Researcher: The signature histidine of its enzyme family sits in the site on our target, a histidine phosphatase family protein from an unclassified Mycobacterium.

The target sequence is: MVIISPLGPSPIAHATNHHTIILTLIRHGESTANATGVIDTSVPGPDVTAIGDAQAIAVANQLSPNRYDGIYASTMIRTQQTAAPLAQALGEPVTVLPGLREIEAGTNEGQNQATAPRYPAPGVWLHGDRAARIPGSITGNEFESRFNDAVKAIYDSGKTNPVVFTHGEAITFWVLMTAKNADPHLADNPLPNTAHVVLTGNPTDGWTLVDWNGTPIPA

The starting minibinder, 86 residues long, is: MSREKEFAFREFEAALRLIPAAFKGADPEEKEKLEKYKKEAEEVYEELEKNIDNPEKYKEFFKRFAKIIDQALEIAESHSPENYYN

Co-folded model of the target and the binder:
């Protein structure tokens, strides 16, 4: 006589057994807008400076010993310019995804960052107000959805160690809104140009922050 | 031209543009270092040209250019303002 349990393995358990990948995010090198303090979130946006080009070379030298299986950038040209030396060093293409672009500045577009009006967003997204926005910009919910879709596209393409060239505020808020071990105080200091942030995980099971610009983060 | 050769020339060109940009904020001691880094970059470039057909040497040239770029960036970045956007 064979006894069969009616409570066999759940199909939902199999649906959540996704592999873990390493996701490396890099803020683009210094742009002409960074150097002059101008807020510019247009597409394609400003070029990198001579310093930004050198920063891109330094990133390539630092990262090329690793085996990245995909290189990604946003539709903003400075991220593509920053990715290009690593792409050349590895002999890999740069894949452009619009969802990796910077959080829109809205009514702050074109203003000097030292004198532009300050709004509760995006800071308040880290404290539960993801519906807030800079006037003319996007909400935290819209930003999170957009960036998540780009990351999911990277994951669904089969990459296990992708490197993604994107933007300072985009990295800061996506990571701190998403990672299980996020500390909102990391947003107190801006990520410098070419800062790196490393996560492990997948879109279904979530993300764990591993390294914040060279500072290891406990799981 | 191999990828390694092209990348070495790209590094040299980046160093040549970086050093003048780093001068803008540099103090007199830093300017002296930048002059030294410029001379070092030119010397590595001359060796690269003399060894253009010797791919085994390109790894050495990458390391020497990389060190020059890192040193000049340290000066340039120490004078860069903080930026939050873009």
């Amino acid at each position: 006589m064979v006894i069969i349990s009616p409570l066999g393995p759940s199909p939902i358990a199999h649906a959540t057994n996704h592999h873990t990948i390493i996701l490396t995010l890099i803020r683009h090198g210094e742009s002409t807008a960074n150097a002059t303090g101008v807020i510019d979130t247009s597409v394609p946006g400003p070029d990198v400076t001579a310093i930004g080009d050198a920063q891109a070379i330094a990133v390539a030298n630092q990262l090329s010993p690793n085996r990245y299986d995909g290189i990604y950038a946003s539709t903003m040209i400075r991220t593509q310019q920053t990715a290009a030396p690593l792409a050349q060093a590895l002999g890999e293409p740069v894949t452009v995804l619009p969802g990796l672009r910077e959080i829109e500045a809205g009514t702050n577009e074109g203003q000097n960052q030292a004198t532009a009006p300050r709004y509760p967003a995006p800071g308040v997204w880290l404290h539960g107000d993801r519906a807030a926005r800079i006037p003319g910009s996007i909400t935290g919910n819209e930003f999170e959805s957009r960036f998540n879709d780009a990351v999911k596209a990277i994951y669904d393409s089969g990459k296990t160690n992708p490197v993604v060239f994107t933007h300072g505020e985009a990295i800061t808020f996506w990571v701190l809104m998403t990672a299980k071990n996020a500390d909102p105080h990391l947003a107190d200091n801006p990520l410098p140009n070419t800062a790196h942030v490393v996560l492990t995980g997948n879109p279904t099971d979530g993300w764990t922050l591993v390294d914040w610009n060279g500072t290891p983060i406990p799981a | 031209m191999s990828r390694e050769k092209e990348f070495a020339f790209r590094e040299f060109e980046a160093a040549l543009r970086l050093i003048p940009a780093a001068f803008k904020g540099a103090d007199p001691e830093e300017k002296e270092k930048l002059e030294k880094y410029k001379k070092e970059a030119e010397e590595v470039y001359e060796e690269l040209e003399k060894n253009i057909d010797n791919p085994e040497k390109y790894k050495e040239f990458f390391k020497r250019f990389a060190k020059i770029i890192d040193q000049a960036l340290e000066i340039a970045e120490s004078h860069s303002p903080e930026n939050y956007y873009n």

How do they meet?

Modeller: Everything said here about structure and binding comes from computed predictions, not measurements. Binder helices 1 and 3 lie against a helical target surface that includes Ile51, Ala54, Ile57 and Pro85. The binder's C-terminal tail reaches toward that histidine, His28, and the target's Arg27 and Arg78. Each step is compared with the parent sequence, the best design so far.

Researcher: What would you expect from swapping binder Arg10 to Glu and Ala21 to Phe, both in helix 1?

Modeller: Expect much weaker binding, so the parent sequence stays. Arg10 lies against target Ile57, Ala84 and Pro85 and hydrogen-bonds to Gln88, whereas Glu10 holds no lasting contact. Phe21 still meets target Ile51, but the binder adopts a different pose. Either the charge reversal or the added bulk could be responsible.

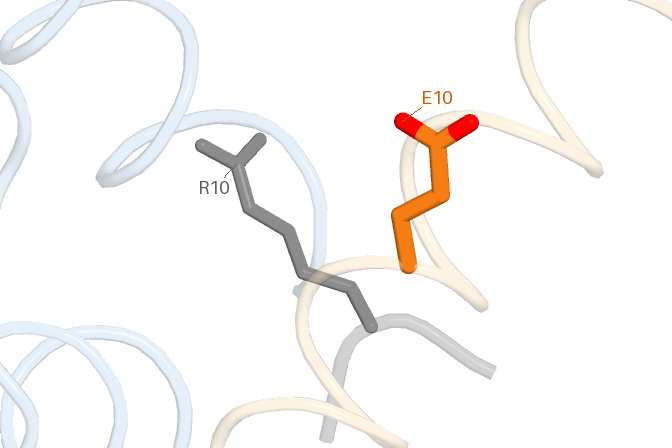
Arg10 to Glu, with the old binder laid onto the new pose; old side chains are gray, new ones orange, and target residues, when near enough to draw, blue. Throughout, dashed lines are the polar contacts of just the one model drawn; the description keeps to bonds found in a majority of the models.

Researcher: Is Lys50 to Ala, in binder helix 2, expected to keep, gain or lose binding?

Modeller: Likely to keep it. Neither residue engages the target steadily, which probably explains the indifference. The swap isn't adopted.

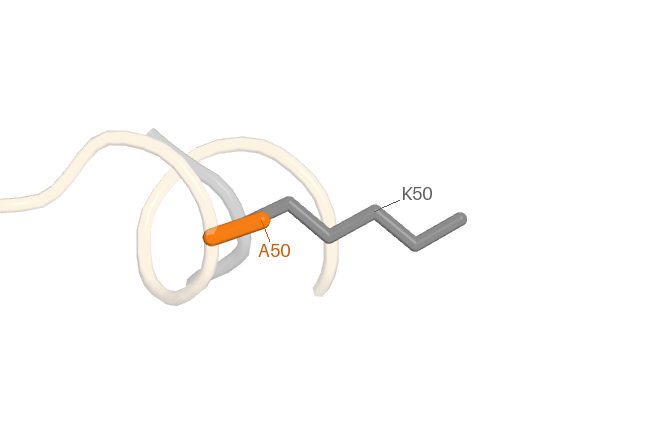
Lys50 to Ala, with no target residue near enough to draw.

Researcher: Can Glu82 to Asp, in the binder's tail, be regarded as beneficial?

Modeller: No, it is predicted to be inconsequential, and Glu82 stays. The shorter acid gives up contact with target Pro190 but retains the backbone hydrogen bond to Gln113, which needs no particular side chain.

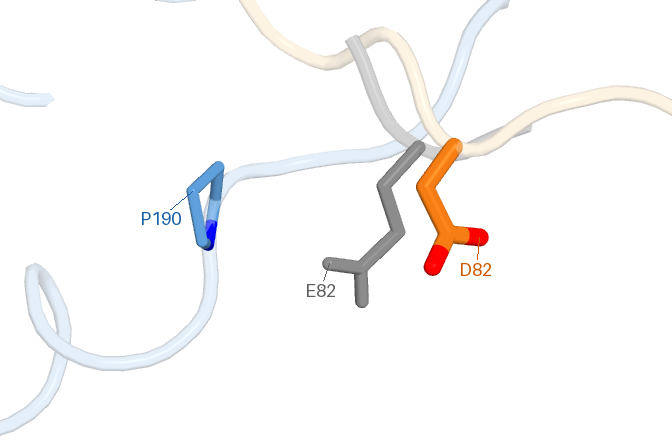
Glu82 to Asp, beside target Pro190.

Researcher: Characterise the effect of Phe7 to Leu in binder helix 1.

Modeller: Neutral: modelled binding is about the same, so Phe7 stays. The ring spans target Ile57, Ala60, Pro85, Gln88 and Ala89, while leucine reaches only Gln88. Some nearby packing goes too, although binder Arg10 gains a hydrogen bond to the backbone of target Pro85, which may compensate.

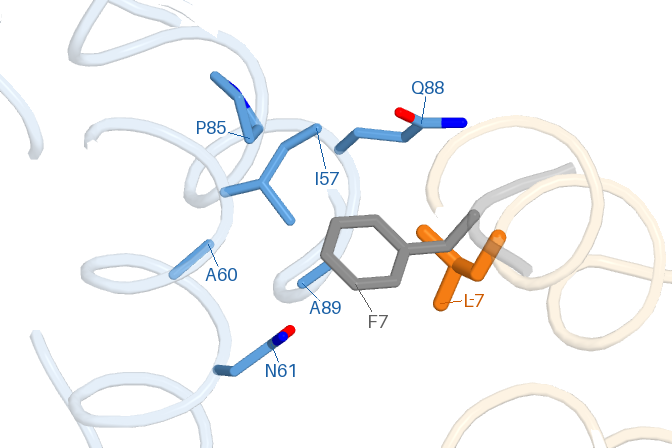
Phe7 to Leu, among target Ile57, Ala60, Pro85, Gln88 and Ala89.

Researcher: Is binding gained or reduced with Tyr85 to Arg and Asn86 to Gly, at the binder's tip?

Modeller: Neither, by prediction, and the pair is set aside. Tyr85's backbone bonds to target Arg27 and Asn34, and its packing against Ile39, give way to a backbone bond to Gln113. Gly86 keeps the backbone bond to target Arg78 but loses asparagine's contacts with His28, Val38, Ile39 and Asp40. That tail arrangement may contribute less than its contacts suggest.

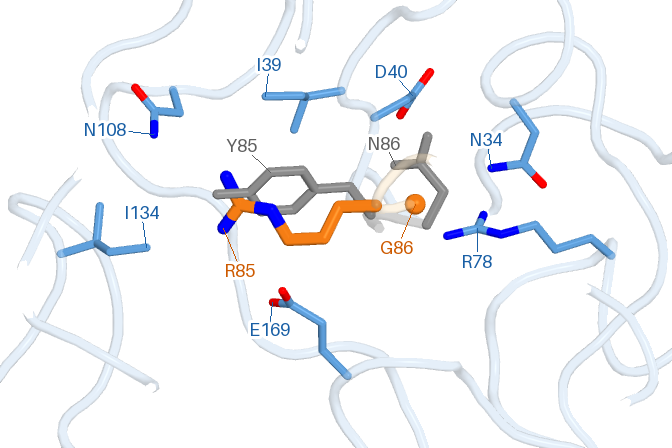
Tyr85 to Arg and Asn86 to Gly, near target Asn34, Ile39, Asp40 and Arg78.

Researcher: What would you expect from Arg3 to Glu, early in binder helix 1?

Modeller: Expect roughly unchanged binding, so Arg3 remains. Its contact with target Gly91 disappears, and binder Phe7 loses Ile57, Ala60 and Pro85 on the target. The contacts don't explain why this is tolerated.

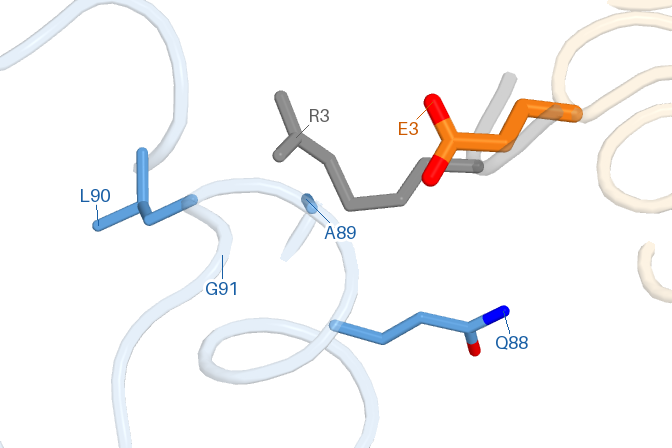
Arg3 to Glu, near target Gln88, Ala89, Leu90 and Gly91.

Researcher: Should Glu11 to Ala, in the same helix, keep, gain or lose binding?

Modeller: It is likely to gain binding, and Ala11 enters the parent sequence. Glutamate rests against target Ile57 and hydrogen-bonds to Asn61, while alanine only grazes Ile57. Binder Phe62 now packs against that isoleucine as Phe7 leaves it, and binder Arg3 gains a bond to the backbone of target Gln88. Plausibly, removing a charge beside a hydrophobic patch is worth more than the lost hydrogen bond.

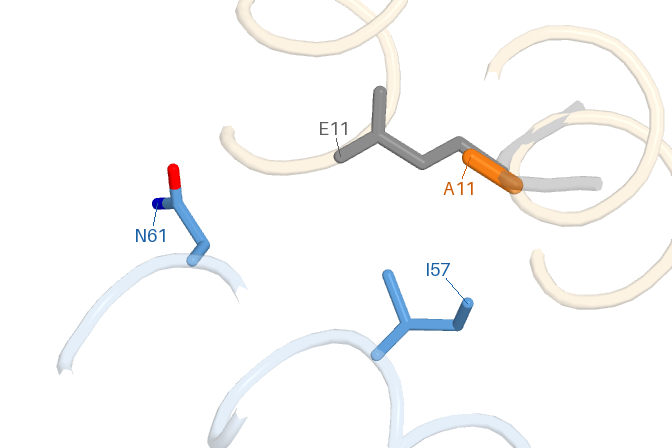
Glu11 to Ala, beside target Ile57 and Asn61.

Researcher: Is binder Arg3 to Asn beneficial on this new parent sequence?

Modeller: No, it makes little predicted difference and isn't kept. Arginine bonds to the backbone of target Gln88 and Ala89 and touches Gly91. Asparagine bonds to both the backbone and side chain of Gln88, apparently an adequate substitute.

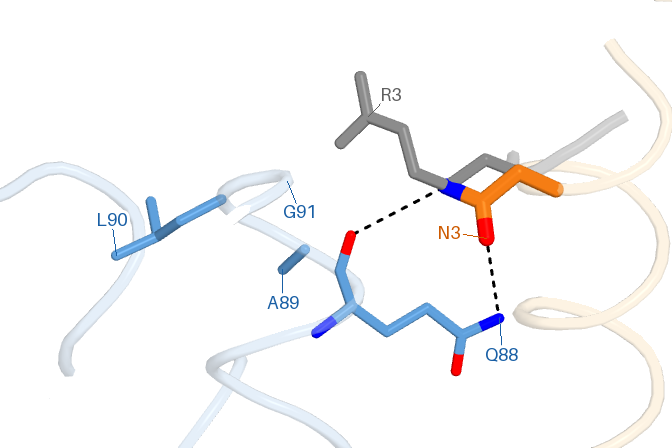
Arg3 to Asn, near target Gln88, Ala89, Leu90 and Gly91.

Researcher: Characterise the step combining binder Ala21 to Met and Asn86 to Arg.

Modeller: Unfavourable: predicted binding suffers, and both are dropped. Met21 still touches target Ile51, but binder Ala76 no longer does. Arg86 exchanges the backbone bond to target Arg78 for a salt bridge with Glu169 and packing that includes Ile39 and Glu102. Crowding at Ile51 or extra positive charge near the target's arginines could be the cost; this step can't separate them.

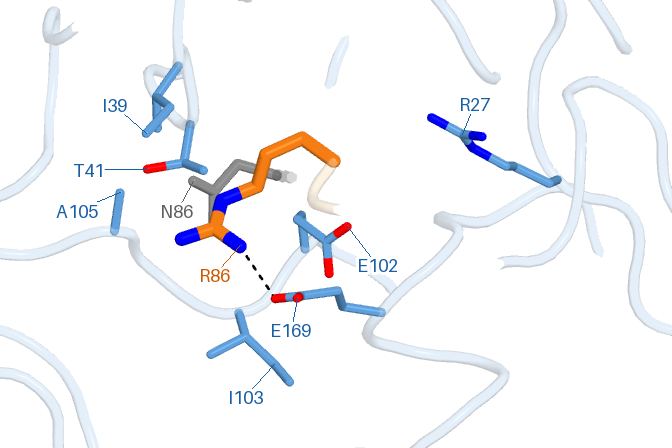
Asn86 to Arg, among target Arg27, Ile39, Thr41, Glu102 and Glu169.

Researcher: Is binding gained or reduced with Glu82 to Gln and Tyr85 to Pro in the binder's tail?

Modeller: Neither; it is computed to be about level, so the parent sequence stands. Gln82 loses the backbone bond to target Gln113. Pro85 trades tyrosine's packing against target Ile39 and Gln113 for Glu169 and a backbone bond to Arg27, while binder Tyr84 gains backbone bonds to target Arg27 and Asn34. The tail seems to find a comparable arrangement.

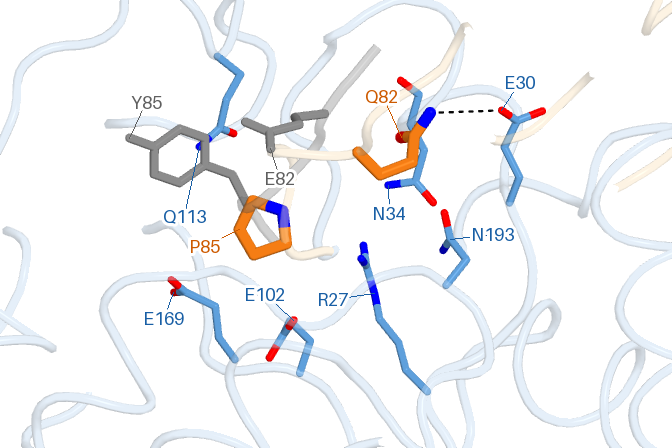
Tyr85 to Pro and Glu82 to Gln, near target Arg27, Asn34, Gln113 and Glu169.

Researcher: What would you expect from binder Asn86 to Gly alone?

Modeller: Expect much the same binding, and no change of parent sequence. Glycine keeps the backbone bond to target Arg78 and adds one to His28. The asparagine side chain therefore seems to offer little here.

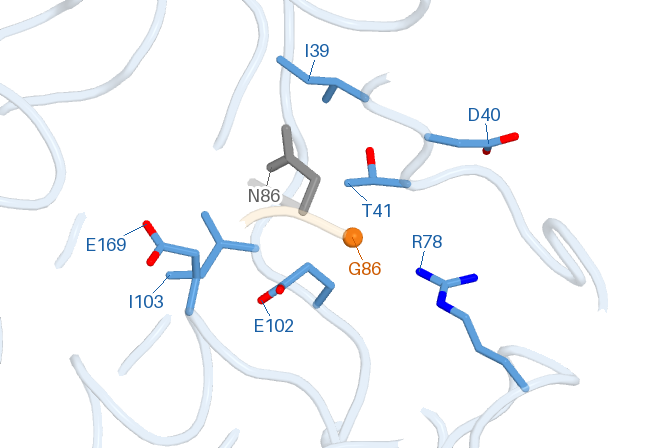
Asn86 to Gly, near target Ile39, Asp40, Arg78 and Glu102.

Researcher: Would the binder keep, gain or lose binding with Ala14 to Gly in helix 1 and Tyr84 to His in the tail?

Modeller: It would likely lose binding, so neither is kept. Ala14 brushes target Ala54 and Ile57, while Gly14 brushes Ala50 and Asp53. His84 gives up tyrosine's packing against target Pro190 and only skims Arg27, and the pose shifts. Glycine can loosen a helix, but the lost packing might matter too.

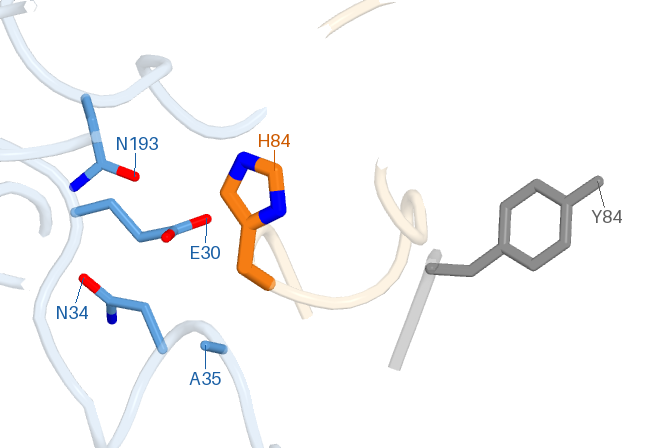
Tyr84 to His, with the old binder laid onto the new pose, near target Glu30, Asn34, Ala35 and Asn193.

Researcher: Can binder Phe7 to His, with Phe62 to Met in helix 3, be regarded as beneficial?

Modeller: No, the pair is predicted to be detrimental and is discarded. Phe7 lies against target Ala60, Pro85, Gln88 and Ala89, whereas histidine makes only glancing contacts. Met62 loses its predecessor's hold on target Ile57 and Asn61. Thinner hydrophobic coverage is a likely cause, though neither swap is isolated.

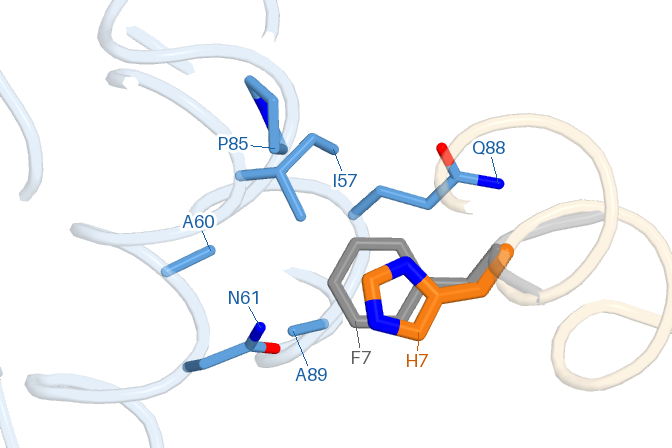
Phe7 to His, near target Ala60, Asn61, Pro85, Gln88 and Ala89.

Researcher: Characterise Ala76 to Arg in binder helix 3, together with Tyr84 to Ile.

Modeller: Strongly unfavourable: modelled binding suffers badly, and the parent sequence stays. Arg76 retains contact with target Ile51 and adds a salt bridge to Glu30. Ile84 retains target Pro190 and adds Glu169. However, binder Leu18 loses target Ile51, and binder Arg10 loses target Ile57. The helices may be seated less well, but the contacts don't clearly explain so large a drop.

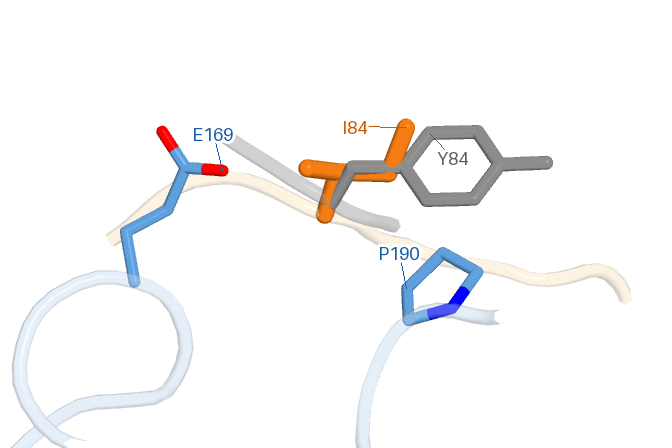
Tyr84 to Ile, beside target Glu169 and Pro190.

Researcher: Is binding gained or reduced with binder Arg10 to Leu and, in the tail, Pro81 to Ile?

Modeller: Neither, as predicted, so both are left out. Leucine preserves arginine's packing against target Ile57 and Pro85, while binder Glu6 takes over hydrogen bonding to target Gln88. Ile81, like proline, only skirts the target around Ala35. This suggests that packing at position 10 matters more than positive charge.

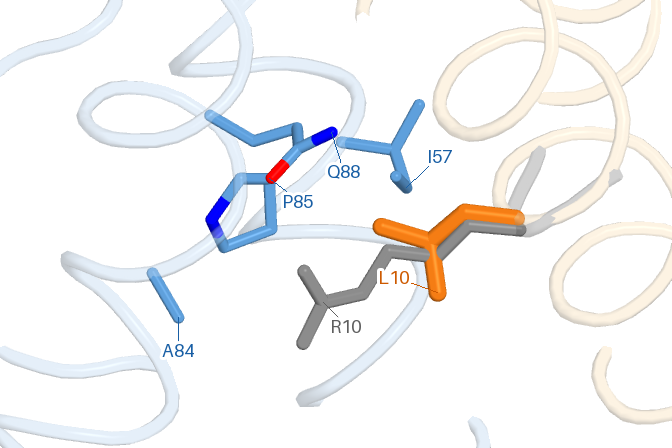
Arg10 to Leu, among target Ile57, Ala84, Pro85 and Gln88.

Researcher: What would you expect from binder Phe7 to Met?

Modeller: Expect weaker binding, so the swap is dropped. Methionine leaves the ring's patch around target Pro85 and Ala89 for Gln80 and Gln81. The pose shifts, and binder Arg3 loses its bonds to the backbone of target Gln88 and Ala89. Since leucine is tolerated, shape may matter here, with flexible methionine locating the helix less well.

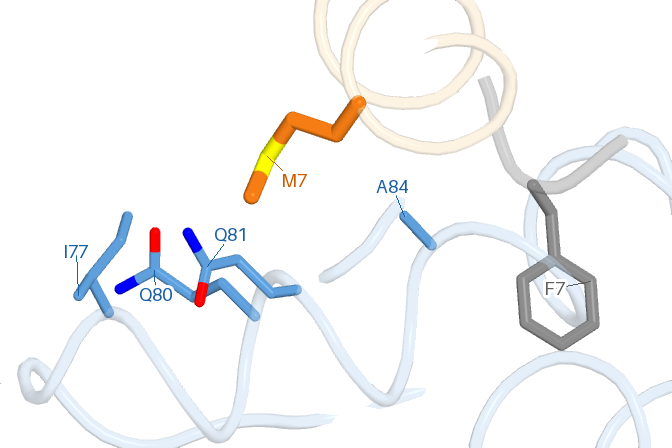
Phe7 to Met, with the old binder laid onto the new pose, near target Ile77, Gln80, Gln81 and Ala84.

Researcher: Is binder Phe7 to Leu plus Asn86 to Asp expected to keep, gain or lose binding?

Modeller: Likely to gain it, and both join the parent sequence. Leu7 retains target Pro85, Gln88 and Ala89, while binder Phe62 picks up target Ala60. Where Asn86 has only a backbone bond to target Arg78, Asp86 forms a salt bridge with it and hydrogen-bonds to Arg27, His28, His167 and Gly168.

A carboxylate plausibly suits a pocket adapted to phosphate, despite the like charge of target Glu102 nearby. Leucine alone is neutral in the earlier step, which points toward aspartate, but that parent sequence differs, so the credit remains uncertain.

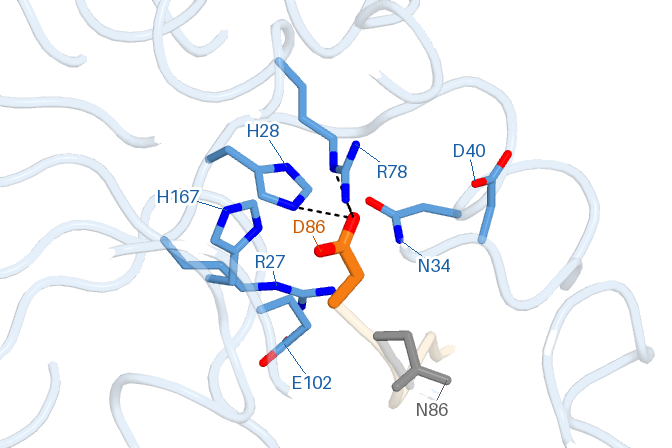
Asn86 to Asp, among target Arg27, His28, Arg78, Glu102 and His167.

Researcher: Can Lys63 to Gly, in binder helix 3, be regarded as beneficial?

Modeller: No, its computed effect is negligible, and Lys63 stays. Both residues merely graze target Asn61, so there seems little to lose. Binder Tyr84 meanwhile exchanges a backbone bond to target Gln113 for a hydrogen bond to Arg118.

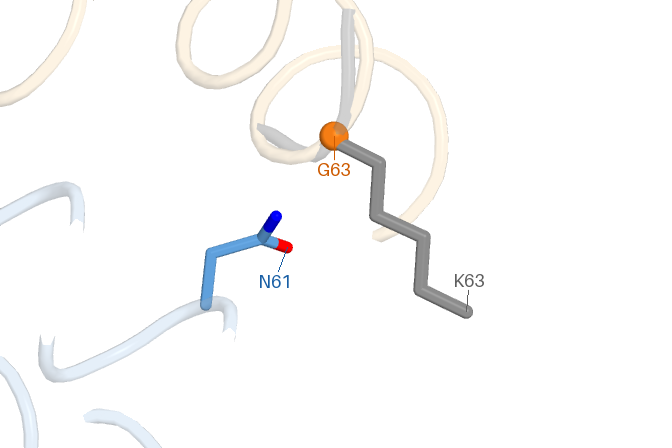
Lys63 to Gly, beside target Asn61.

Researcher: Which design comes out best overall?

Modeller: The one carrying Glu11 to Ala, Phe7 to Leu and Asn86 to Asp. Its predicted binding is far better than the starting design's, and its interface is modelled with confidence.

Its sequence is: MSREKELAFRAFEAALRLIPAAFKGADPEEKEKLEKYKKEAEEVYEELEKNIDNPEKYKEFFKRFAKIIDQALEIAESHSPENYYD

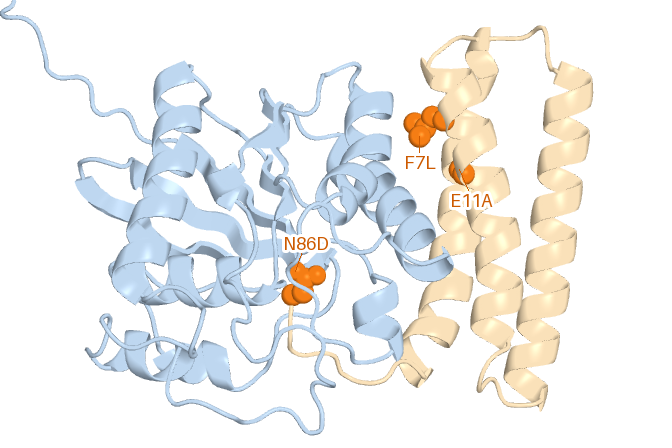
The whole final complex, with the target pale blue, the binder pale orange and side chains that differ from the start as orange spheres.

Researcher: So what does this target want from a binder?

Modeller: The predictions favour a snug hydrophobic face joined to a tail with an acidic tip. On the binder, that means leucine or phenylalanine at position 7 against target Pro85, a small uncharged residue at 11 beside target Ile57, and a side chain at 10 that packs against both, such as arginine or leucine. Binder Leu18, Phe62, Ile69 and Leu73 cover the target helix from Ile51 to Asn61. Binder Arg17 and Glu77 add polar links to target Asp53 and Gln55, though no step tests those.

In the tail, the favoured design has Asn83 bonding to target Arg27, Asn34 and Asn193, Tyr84 against target Pro190, and Asp86 among the target's histidines and arginines.

The predictions argue against methionine at binder position 7. From paired swaps only, they also caution against bulk at 21 and 76, which flank target Ile51, and against glutamate at 10, glycine at 14, arginine at 86, histidine at 7 with methionine at 62, and replacing Tyr84.